# Nanobody mutations against the copper chaperone PCu(A)C

The target is the copper chaperone PCu(A)C from Rhodobium.

Target sequence: MPRLSAILAAATLGLAAATFAPAAYADDHAMMMEGGSATIGDLQLTGAWTRATPPAARAGGGYLKITNNGSKTDYLVSGSVDFAERVEIHEMSVINDVMKMRHLEDGLPVPPGETVALEPGSYHVMFMGMTEPLTEGKAVDVTLTFKNAGDVTIKMPVAKVGARSLAGDGGGMMHDHGNMDMQKSE

Starting nanobody, numbered sequentially rather than by an antibody scheme: QVQLVESGGGSVQAGGSLRLSCAASGKTSNIIIVGWFRQAPGKEREGVAALFLLEAIGYYADSVKGRFTVSLDNAKNTVYLQMNSLKPEDTALYYCAATTSPEPSLFDRDSYDYWGQGTQVTVSA

Predicted complex (target, then binder):
């Protein structure tokens, strides 16, 4: 009786505000504001972004959310890009002050009716063997491979070096200044 | 093959702030973590902060959490340690260090391959 309340409703209110325009057509300004989006089969990909890399970086990271509106689990297994030798899907964690990074060899499951988020500090698209740097203010094409749905290409806007979200900081972080110069701490 | 140079040390009154810099040069492409360590007189060198470069995520020892922040300046290939609300207990020689290990212990000096010479921070009461 009472245990049916609140919990379910809260979880699903997602704010799945998401009514982006259909199909592969992405409005450039919406993509830069909200991240890249794409659809393949029953999968909806949203909020895709990456960050600029230091000049000598050998790896980069990509992030997005994947919603499975279908009835069967699919798996994000790999991808390809023109700026790196290969794409892997990784899970990162820190356990007892030891960093762990694991290649998800069987892919990242996306169960039906769920949204799986790839975000800094957890799951991410790893660009391995970078052959050219990612430059802030540009966008890059990333092809992602799903076990069942196949290949889909999504644009990832390139945020500044050190970004933890497309908007830059992750909300309320102290800076050294404004950067305006965002360097000053308070 | 990797050189690390700290700068920004100095003297400050308790409650003040300093920003340390760690400039990296050489074959830096394999560096995964930049860590900050400190050694007070008569004490062991201890880890205080670490920055995972790929995702710009900072990790902190309990003694500095909330007061210290690490960040990356890509344009200068430099990592910063912002130290706020400094206490006399923060007086130490501060080192930056770097590791290429894929699974380091973040605050264990034995996980780090490259070290700077250190910069002195002195906090007076």
């Amino acid at each position: 009786m009472p245990r049916l309340s609140a919990i379910l409703a809260a979880a699903t209110l997602g704010l799945a505000a998401a009514t982006f325009a259909p199909a592969a057509y992405a409005d450039d300004h919406a993509m830069m504001m909200e991240g890249g989006s794409a659809t393949i089969g029953d999968l909806q990909l949203t909020g895709a972004w990456t960050r600029a890399t230091p000049p000598a970086a050998r790896a980069g990271g990509g992030y997005l959310k994947i919603t499975n509106n279908g009835s069967k689990t699919d798996y994000l297994v790999s991808g390809s890009v023109d700026f790196a030798e290969r794409v892997e899907i990784h899970e990162m964690s820190v356990i007892n002050d030891v960093m762990k990074m694991r290649h998800l060899e069987d892919g990242l499951p996306v169960p039906p009716g769920e949204t799986v988020a790839l975000e800094p500090g957890s799951y991410h698209v790893m660009f391995m063997g970078m052959t050219e740097p990612l430059t802030e203010g540009k966008a890059v094409d990333v092809t992602l491979t799903f076990k069942n749905a196949g290949d889909v290409t999504i644009k990832m806007p390139v945020a500044k070096v050190g970004a933890r979200s497309l908007a830059g900081d992750g909300g309320g972080m102290m800076h050294d200044h404004g950067n305006m110069d965002m360097q000053k701490s308070e | 093959q990797v050189q690390l140079v700290e700068s920004g040390g100095g003297s400050v009154q308790a409650g003040g702030s300093l920003r340390l810099s760690c400039a990296a040069s050489g074959k830096t492409s394999n560096i995964i973590i930049v860590g900050w360590f400190r050694q007070a007189p008569g004490k062991e060198r201890e880890g205080v902060a670490a920055l995972f470069l790929l995702e710009a995520i900072g990790y902190y020892a309990d003694s500095v959490k909330g007061r210290f922040t690490v960040s990356l300046d890509n344009a200068k290939n430099t990592v910063y340690l912002q130290m706020n609300s400094l206490k006399p207990e923060d007086t130490a020689l501060y080192y930056c260090a770097a590791t290429t290990s894929p699974e380091p212990s973040l605050f264990d000096r034995d996980s780090y391959d490259y070290w700077g010479q250190g910069t002195q921070v002195t906090v007076s009461a």

All structures and binding outcomes here are computed predictions, and none has been measured.

## 1. E103Y

Glu103, in the nanobody's CDR3, lies against target Met99 and Lys100 and forms a salt bridge with the lysine. Mutating it to tyrosine is predicted to weaken binding. In a shifted pose, Tyr103 still touches Lys100 and hydrogen-bonds to the backbone of target Met101, but this apparently does not make up for the lost charge pair and Met99 contact.

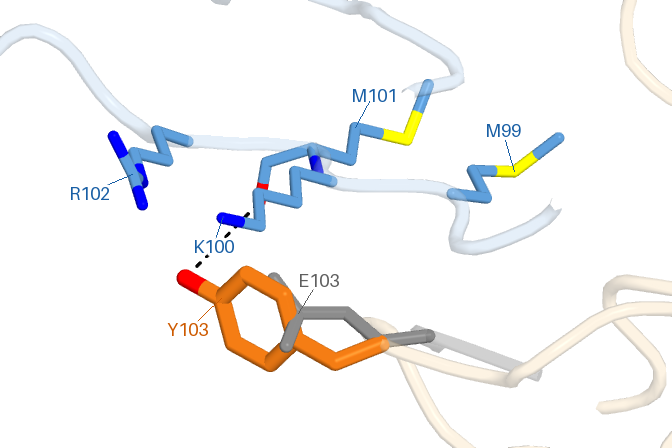
E103Y, with the old side chain in gray, the new one in orange, and target Met99, Lys100, Met101 and Arg102 in blue. Here and below, any dashes link polar atoms that lie close in one sampled model; the description keeps to bonds found in a majority of the models.

## 2. N30G, F52N, L54I

CDR1 Asn30 hydrogen-bonds to target Arg58. In CDR2, Phe52 rests on target Met92, Met99 and Met101, and Leu54 on Ala59, Gly60 and Met126. The triple mutant is a poorer predicted binder than the starting design. Gly30 has no stable contact, Asn52 only grazes the methionines, and Ile54 loses Met126. Removing a ring from a hydrophobic patch is a plausible cost, though the mutations are not separated here.

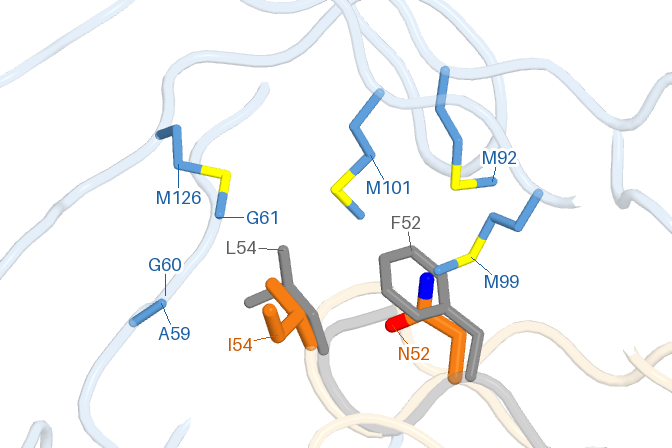
L54I and F52N near target Ala59, Gly60, Met92, Met99, Met101 and Met126.

## 3. Y59T

Tyr59 of CDR2 covers target Val94 and Met99. With threonine in its place, the design is inferior by the score. Thr59 hardly reaches Val94, and the pose moves, breaking the bond between binder Asn30 and target Arg58. Threonine is probably too short to cover this nonpolar surface.

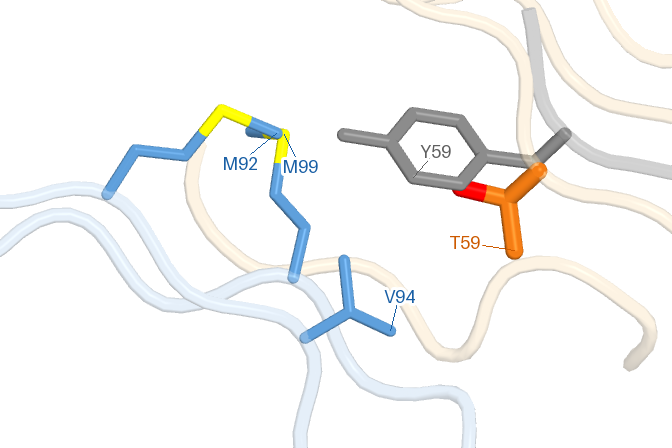
Y59T beside target Met92, Val94 and Met99.

## 4. E103F

Phenylalanine replaces binder Glu103, the salt-bridge partner of target Lys100. The mutation is expected to reduce affinity. Phe103 lies against Lys100 but cannot pair with its charge. New contacts elsewhere, including binder Pro104 on target Met99, do not appear to compensate.

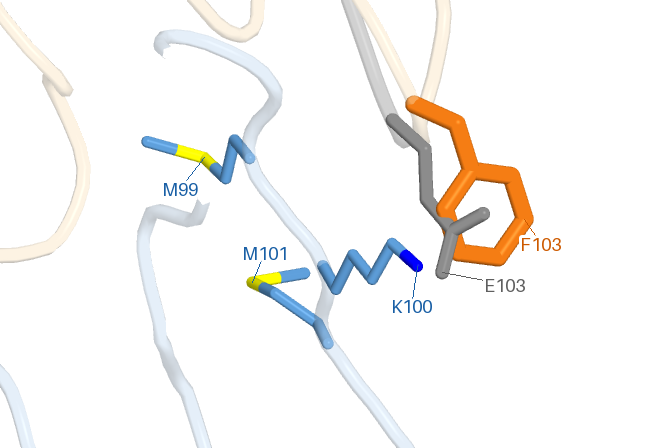
E103F with target Met99, Lys100 and Met101.

## 5. Y59Q

Binder Tyr59, which touches target Val94 and Met99, becomes glutamine. This design is predicted to bind more weakly. Gln59 keeps Val94 but loses Met99. Together with the threonine result, this suggests that a broad ring suits the patch better than a smaller polar side chain.

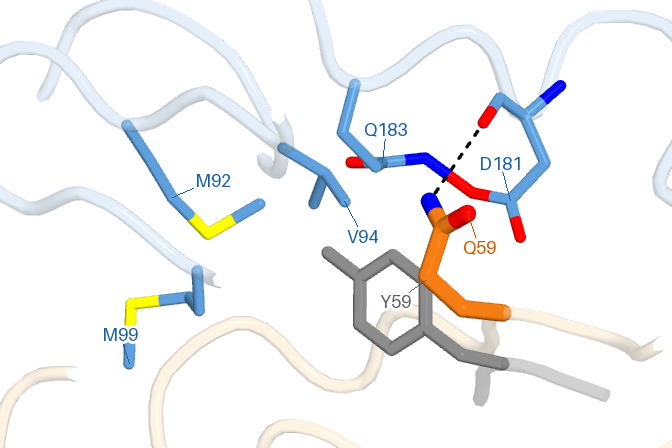
Y59Q with target Met92, Val94, Met99, Asp181 and Gln183.

## 6. E103W

Tryptophan takes the place of binder Glu103, next to target Met99 and Lys100. The result is a far poorer predicted binder. Trp103 touches only Lys100, and the shifted pose loses the bond from binder Asn30 to target Arg58. Every aromatic tried here gives up the salt bridge, and tryptophan's bulk may add to the penalty.

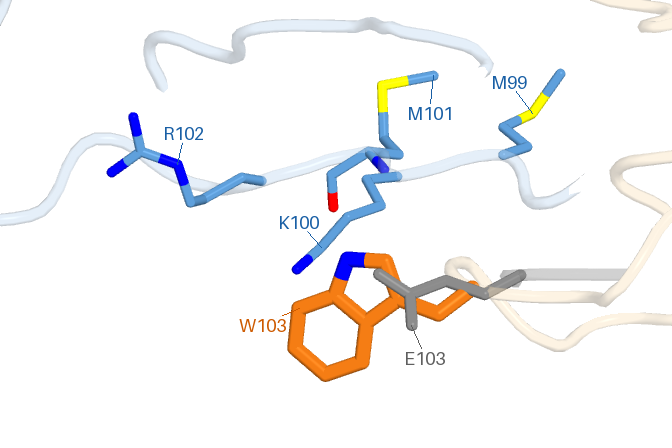
E103W alongside target Met99 through Arg102.

## 7. E55K

CDR2 Glu55 hydrogen-bonds to target Tyr63, His124 and the Gly121 backbone, and leans on Tyr63 and Pro120. Reversing its charge is predicted to weaken binding greatly, so the starting design remains the current lead. The variant cannot be placed reliably, leaving its contacts unknown. Lysine's side chain cannot accept hydrogen bonds, and nearby target Arg51 may repel it.

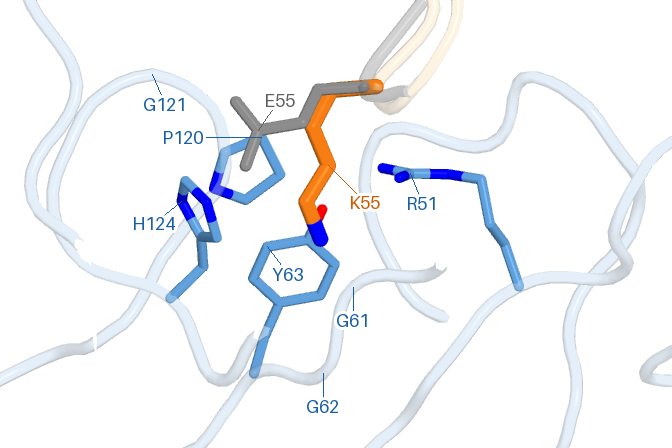
E55K laid onto the earlier design's pose, with target Arg51, Tyr63, Pro120, Gly121 and His124.

## 8. E55D

Binder Glu55, bonded to target Tyr63, Gly121 and His124, is shortened by a methylene group. The design is predicted to bind more tightly and becomes the current lead. Asp55 keeps the Tyr63 and Gly121 bonds, loses the one to His124, and adds a bond from its backbone to target Arg51. The shorter acid may let the loop settle more comfortably into this polar site.

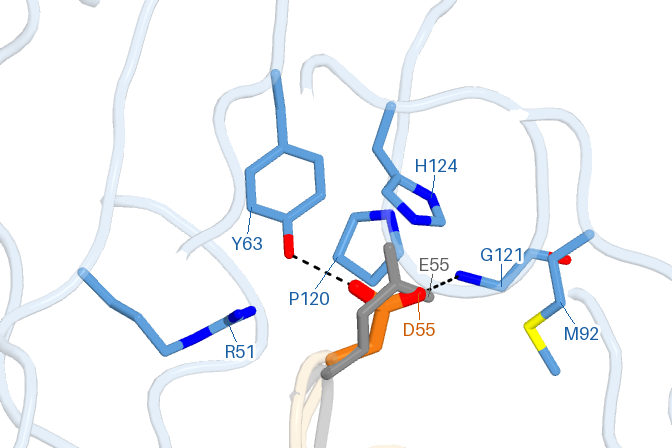
E55D among target Arg51, Tyr63, Pro120, Gly121 and His124.

## 9. D55H, A56S, Y59Q

In the current lead's CDR2, Asp55 bonds to target Arg51, Tyr63 and Gly121, Ala56 contacts Gly162 and Arg164, and Tyr59 rests on Met92 and Val94. The combined mutant is markedly inferior by the score. His55 remains well connected and reaches target His124, Ser56 bonds to the Gly162 backbone, and Gln59 keeps only Val94. These contacts do not explain so large a drop, though losing the negative charge and the tyrosine ring may contribute.

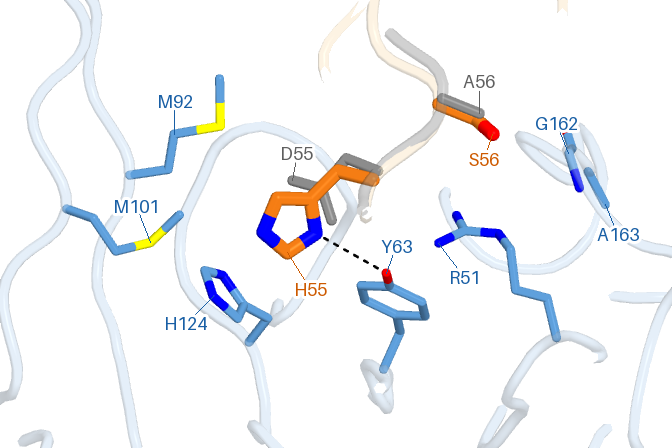
D55H and A56S near target Arg51, Tyr63, His124 and Gly162.

## 10. D55E, A56D, P104V

This design reverts binder Asp55 beside target Arg51, puts an acid in place of Ala56 on target Gly162, and replaces CDR3 Pro104, which touches target Met99 and bonds to its backbone. Together the mutations are expected to reduce affinity. Glu55 loses the Arg51 bond, Asp56 loses the backbone bond to target Arg164, and Val104 keeps only the backbone pairing. The reversion is a likely contributor, given design 8.

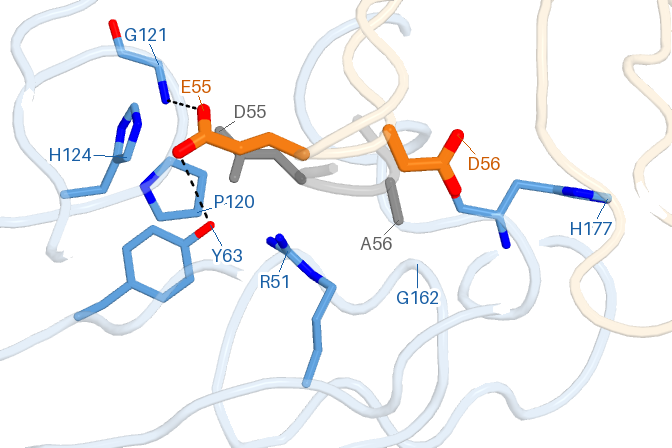
D55E and A56D with target Arg51, Tyr63, Pro120, His124 and Gly162.

## 11. S29G, N30G, P104V

In CDR1, Ser29 touches target Arg58, which Asn30 now only brushes. Binder Pro104 sits against target Met99. The triple mutant is a better predicted binder and becomes the current lead, with E55D retained.

Gly29 pairs its backbone with that of Arg58, and Val104 preserves the backbone bond to Met99. As the pose adjusts, binder Pro102 gains a backbone bond to target Met101, and binder Asp55 a salt bridge to target Arg51. The Pro102 bond also appears in design 10, hinting that Val104 helps CDR3 align with the target strand, but no single mutation can be credited with the gain.

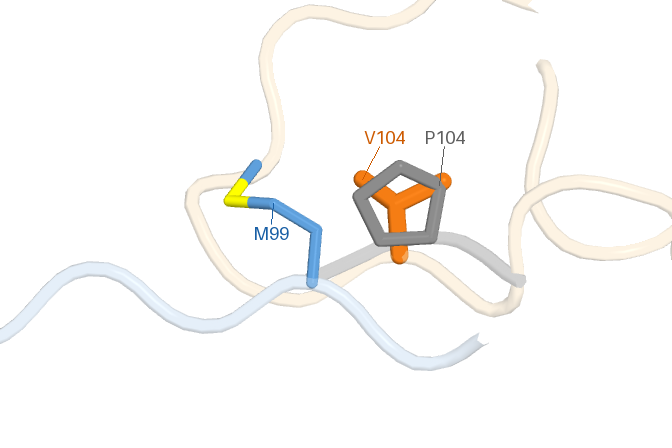
P104V next to target Met99.

## 12. P102T

CDR3 Pro102 meets target Met101 through a hydrogen bond between their backbones. Threonine leaves predicted binding about the same, and the current lead keeps proline. Thr102 holds the bond and adds packing against Met101. The useful interaction here seems to belong to the main chain, which either residue supplies.

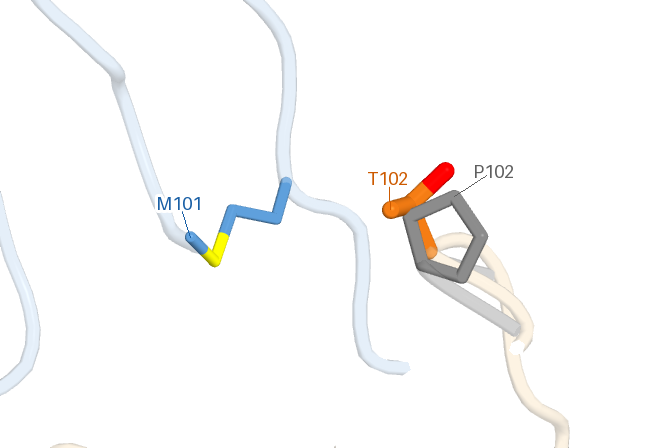
P102T beside target Met101.

## 13. L54I

Binder Leu54 nestles against target Gly60, His124 and Met126, with its backbone bonded to Arg51. Its isomer is roughly level by the score and is not adopted. Ile54 touches target Ala59 and Met126 and adds a backbone bond to Tyr63, while binder Asp55 trades its Arg51 salt bridge for a backbone bond. The gains and losses appear to cancel.

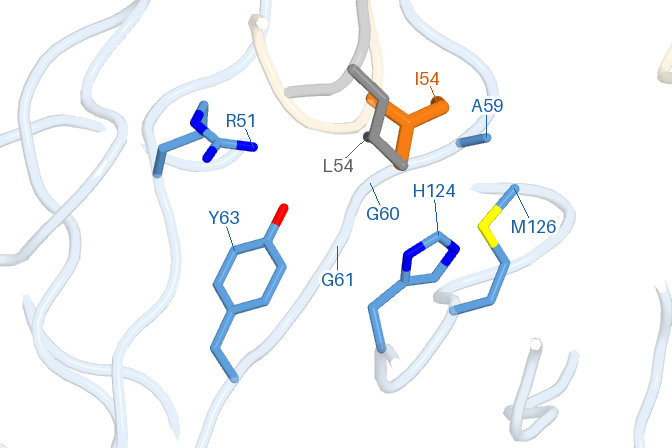
L54I among target Arg51, Ala59, Gly60, Tyr63, His124 and Met126.

## 14. D55E

Binder Asp55 now forms a salt bridge with target Arg51 and hydrogen-bonds to Tyr63, His124 and the Gly121 backbone. Restoring glutamate on its own is predicted to weaken binding. Glu55 loses the salt bridge and the His124 bond, and binder Gly29, Ala56 and Ile57 lose contacts as the pose changes. In agreement with design 8, the longer acid seems to fit less well and may displace its neighbors.

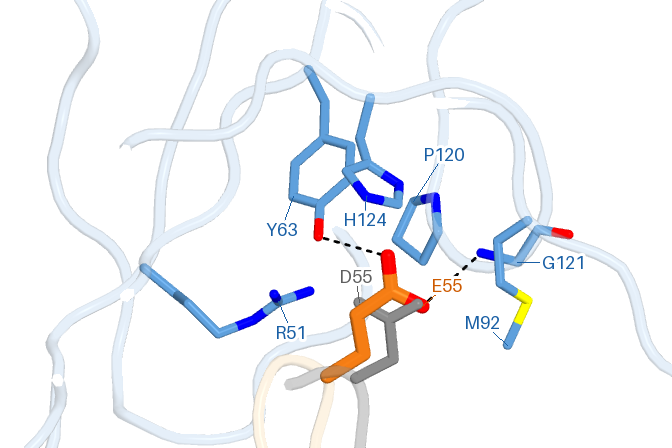
D55E with target Arg51, Tyr63, Pro120, Gly121 and His124.

## 15. G29A, L54W, Y59L

Binder Gly29 bonds to the backbone of target Arg58, Leu54 fits against target Gly60, His124 and Met126, and Tyr59 touches target Val94. With all three mutated, the design is predicted to bind much more weakly. Ala29 loses the backbone bond, Leu59 still meets Val94, and Trp54 lies across target Met92, Met99, Met101 and Met126. Binder Asp55 loses its Arg51 salt bridge and Tyr63 bond. The large indole may push CDR2 out of position, although its effect is not isolated.

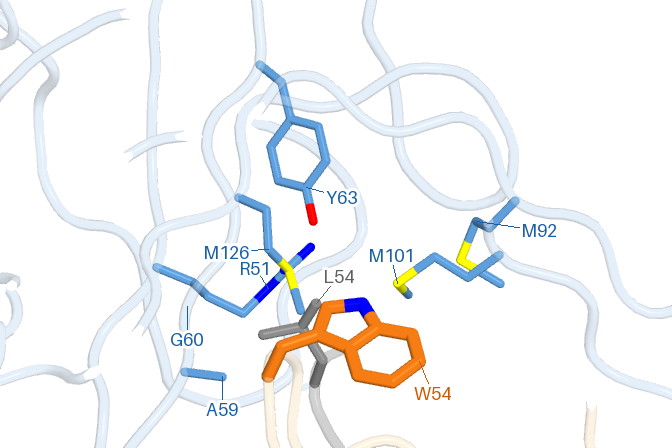
L54W near target Arg51, Gly60, Tyr63, Met92, Met101 and Met126.

## 16. G29D, I57T, L106I

Binder Gly29 pairs with the backbone of target Arg58, CDR2 Ile57 touches target Pro120 and Met180, and CDR3 Leu106 contacts target Asp97 and Met99. This combination is expected to reduce affinity sharply. Asp29 only skims the target, Thr57 swaps nonpolar contacts for a bond to target Arg164, and Ile106 keeps leucine's contacts while adding target Val94. Binder Asp55 again loses its Arg51 salt bridge and Tyr63 bond, which may account for part of the drop.

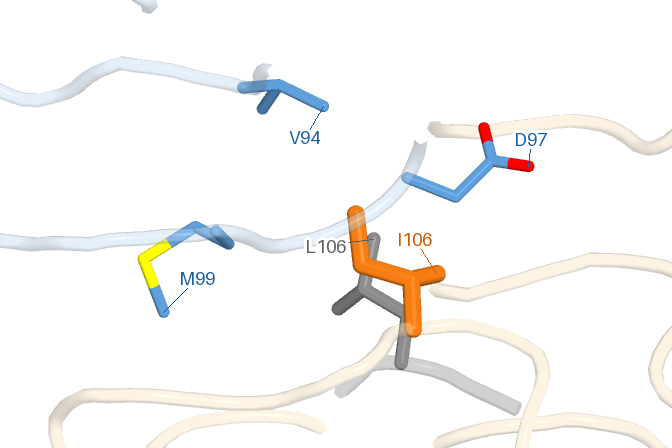
L106I beside target Val94, Asp97 and Met99.

## 17. A56N

In the current lead, still design 11, Ala56 rests on target Gly162. Asparagine is predicted to strengthen binding, and the mutation is carried forward. Asn56 keeps that contact, hydrogen-bonds to the Gly162 backbone, and bonds through its own backbone to target Arg164. Because the Arg164 bond also appears in designs with alanine, the new side-chain bond is the likelier source of the gain.

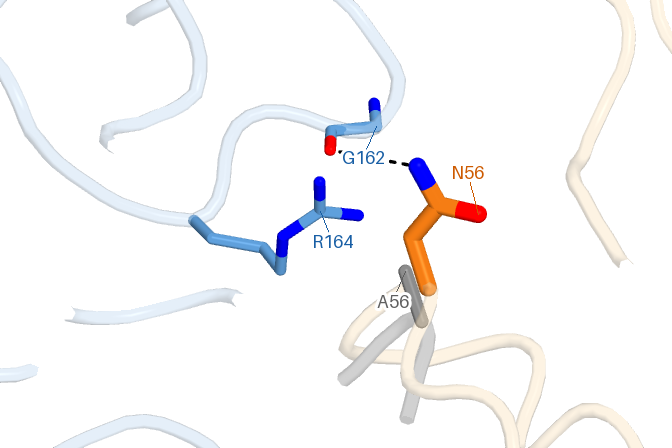
A56N with target Gly162 and Arg164.

## 18. L54A, D55T, P102F

Binder Leu54 fills the space by target Gly60, His124 and Met126, Asp55 engages the polar site around target Arg51 and Tyr63, and Pro102 bonds to target Met101. The triple mutant is far inferior by the score, and the current lead stands. Ala54 retains only its backbone bond and Thr55 only a contact with target Pro120, while Phe102 keeps its bond and lies against target His90 and Met101. The stripped CDR2 contacts are the probable cause, but individual contributions are unresolved.

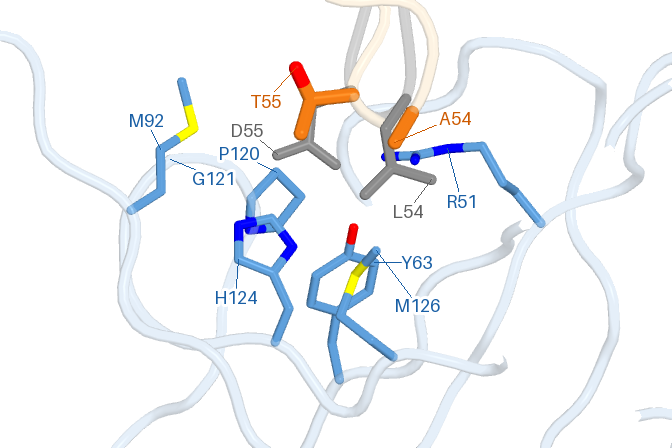
D55T and L54A among target Arg51, Tyr63, Pro120, His124 and Met126.

## The best design and what the predictions favor

Design 17 is the best overall and a far better predicted binder than the start, with a confidently modelled interface. It carries S29G, N30G, E55D, A56N and P104V.

Final sequence: QVQLVESGGGSVQAGGSLRLSCAASGKTGGIIIVGWFRQAPGKEREGVAALFLLDNIGYYADSVKGRFTVSLDNAKNTVYLQMNSLKPEDTALYYCAATTSPEVSLFDRDSYDYWGQGTQVTVSA

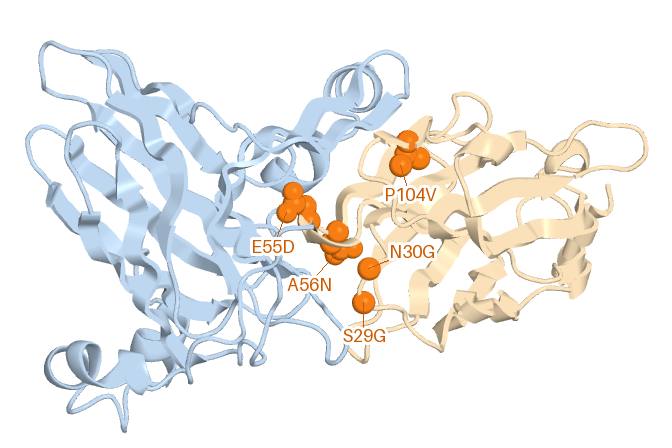
The final complex, with the target in pale blue, the nanobody in pale orange, and side chains that differ from the start as orange spheres.

In CDR2, the predictions favor a short acid at position 55, facing target Arg51, Tyr63, Gly121 and His124. Beside it they favor leucine or isoleucine at 54, against target Met126, and asparagine at 56, within reach of the target Gly162 backbone. Binder Phe52 and Tyr59 cover the hydrophobic surface of target Met92, Val94 and Met101, although only Tyr59 is tested by single mutations.

In CDR3, positions 102, 104 and 106 pair their backbones with target Met101, Met99 and Asp97. Proline or threonine serves at 102, with valine and leucine at 104 and 106, while glutamate is favored at 103 opposite target Lys100. The CDR1 glycines are supported only in combination with Val104 and make no steady contact in the final model.

The predictions disfavor lysine or the longer acid at binder position 55, aromatics at 103, and smaller polar residues at 59. Less certainly, because the evidence comes from combined mutations, they also disfavor losing the ring at 52 or making 54 much larger or smaller.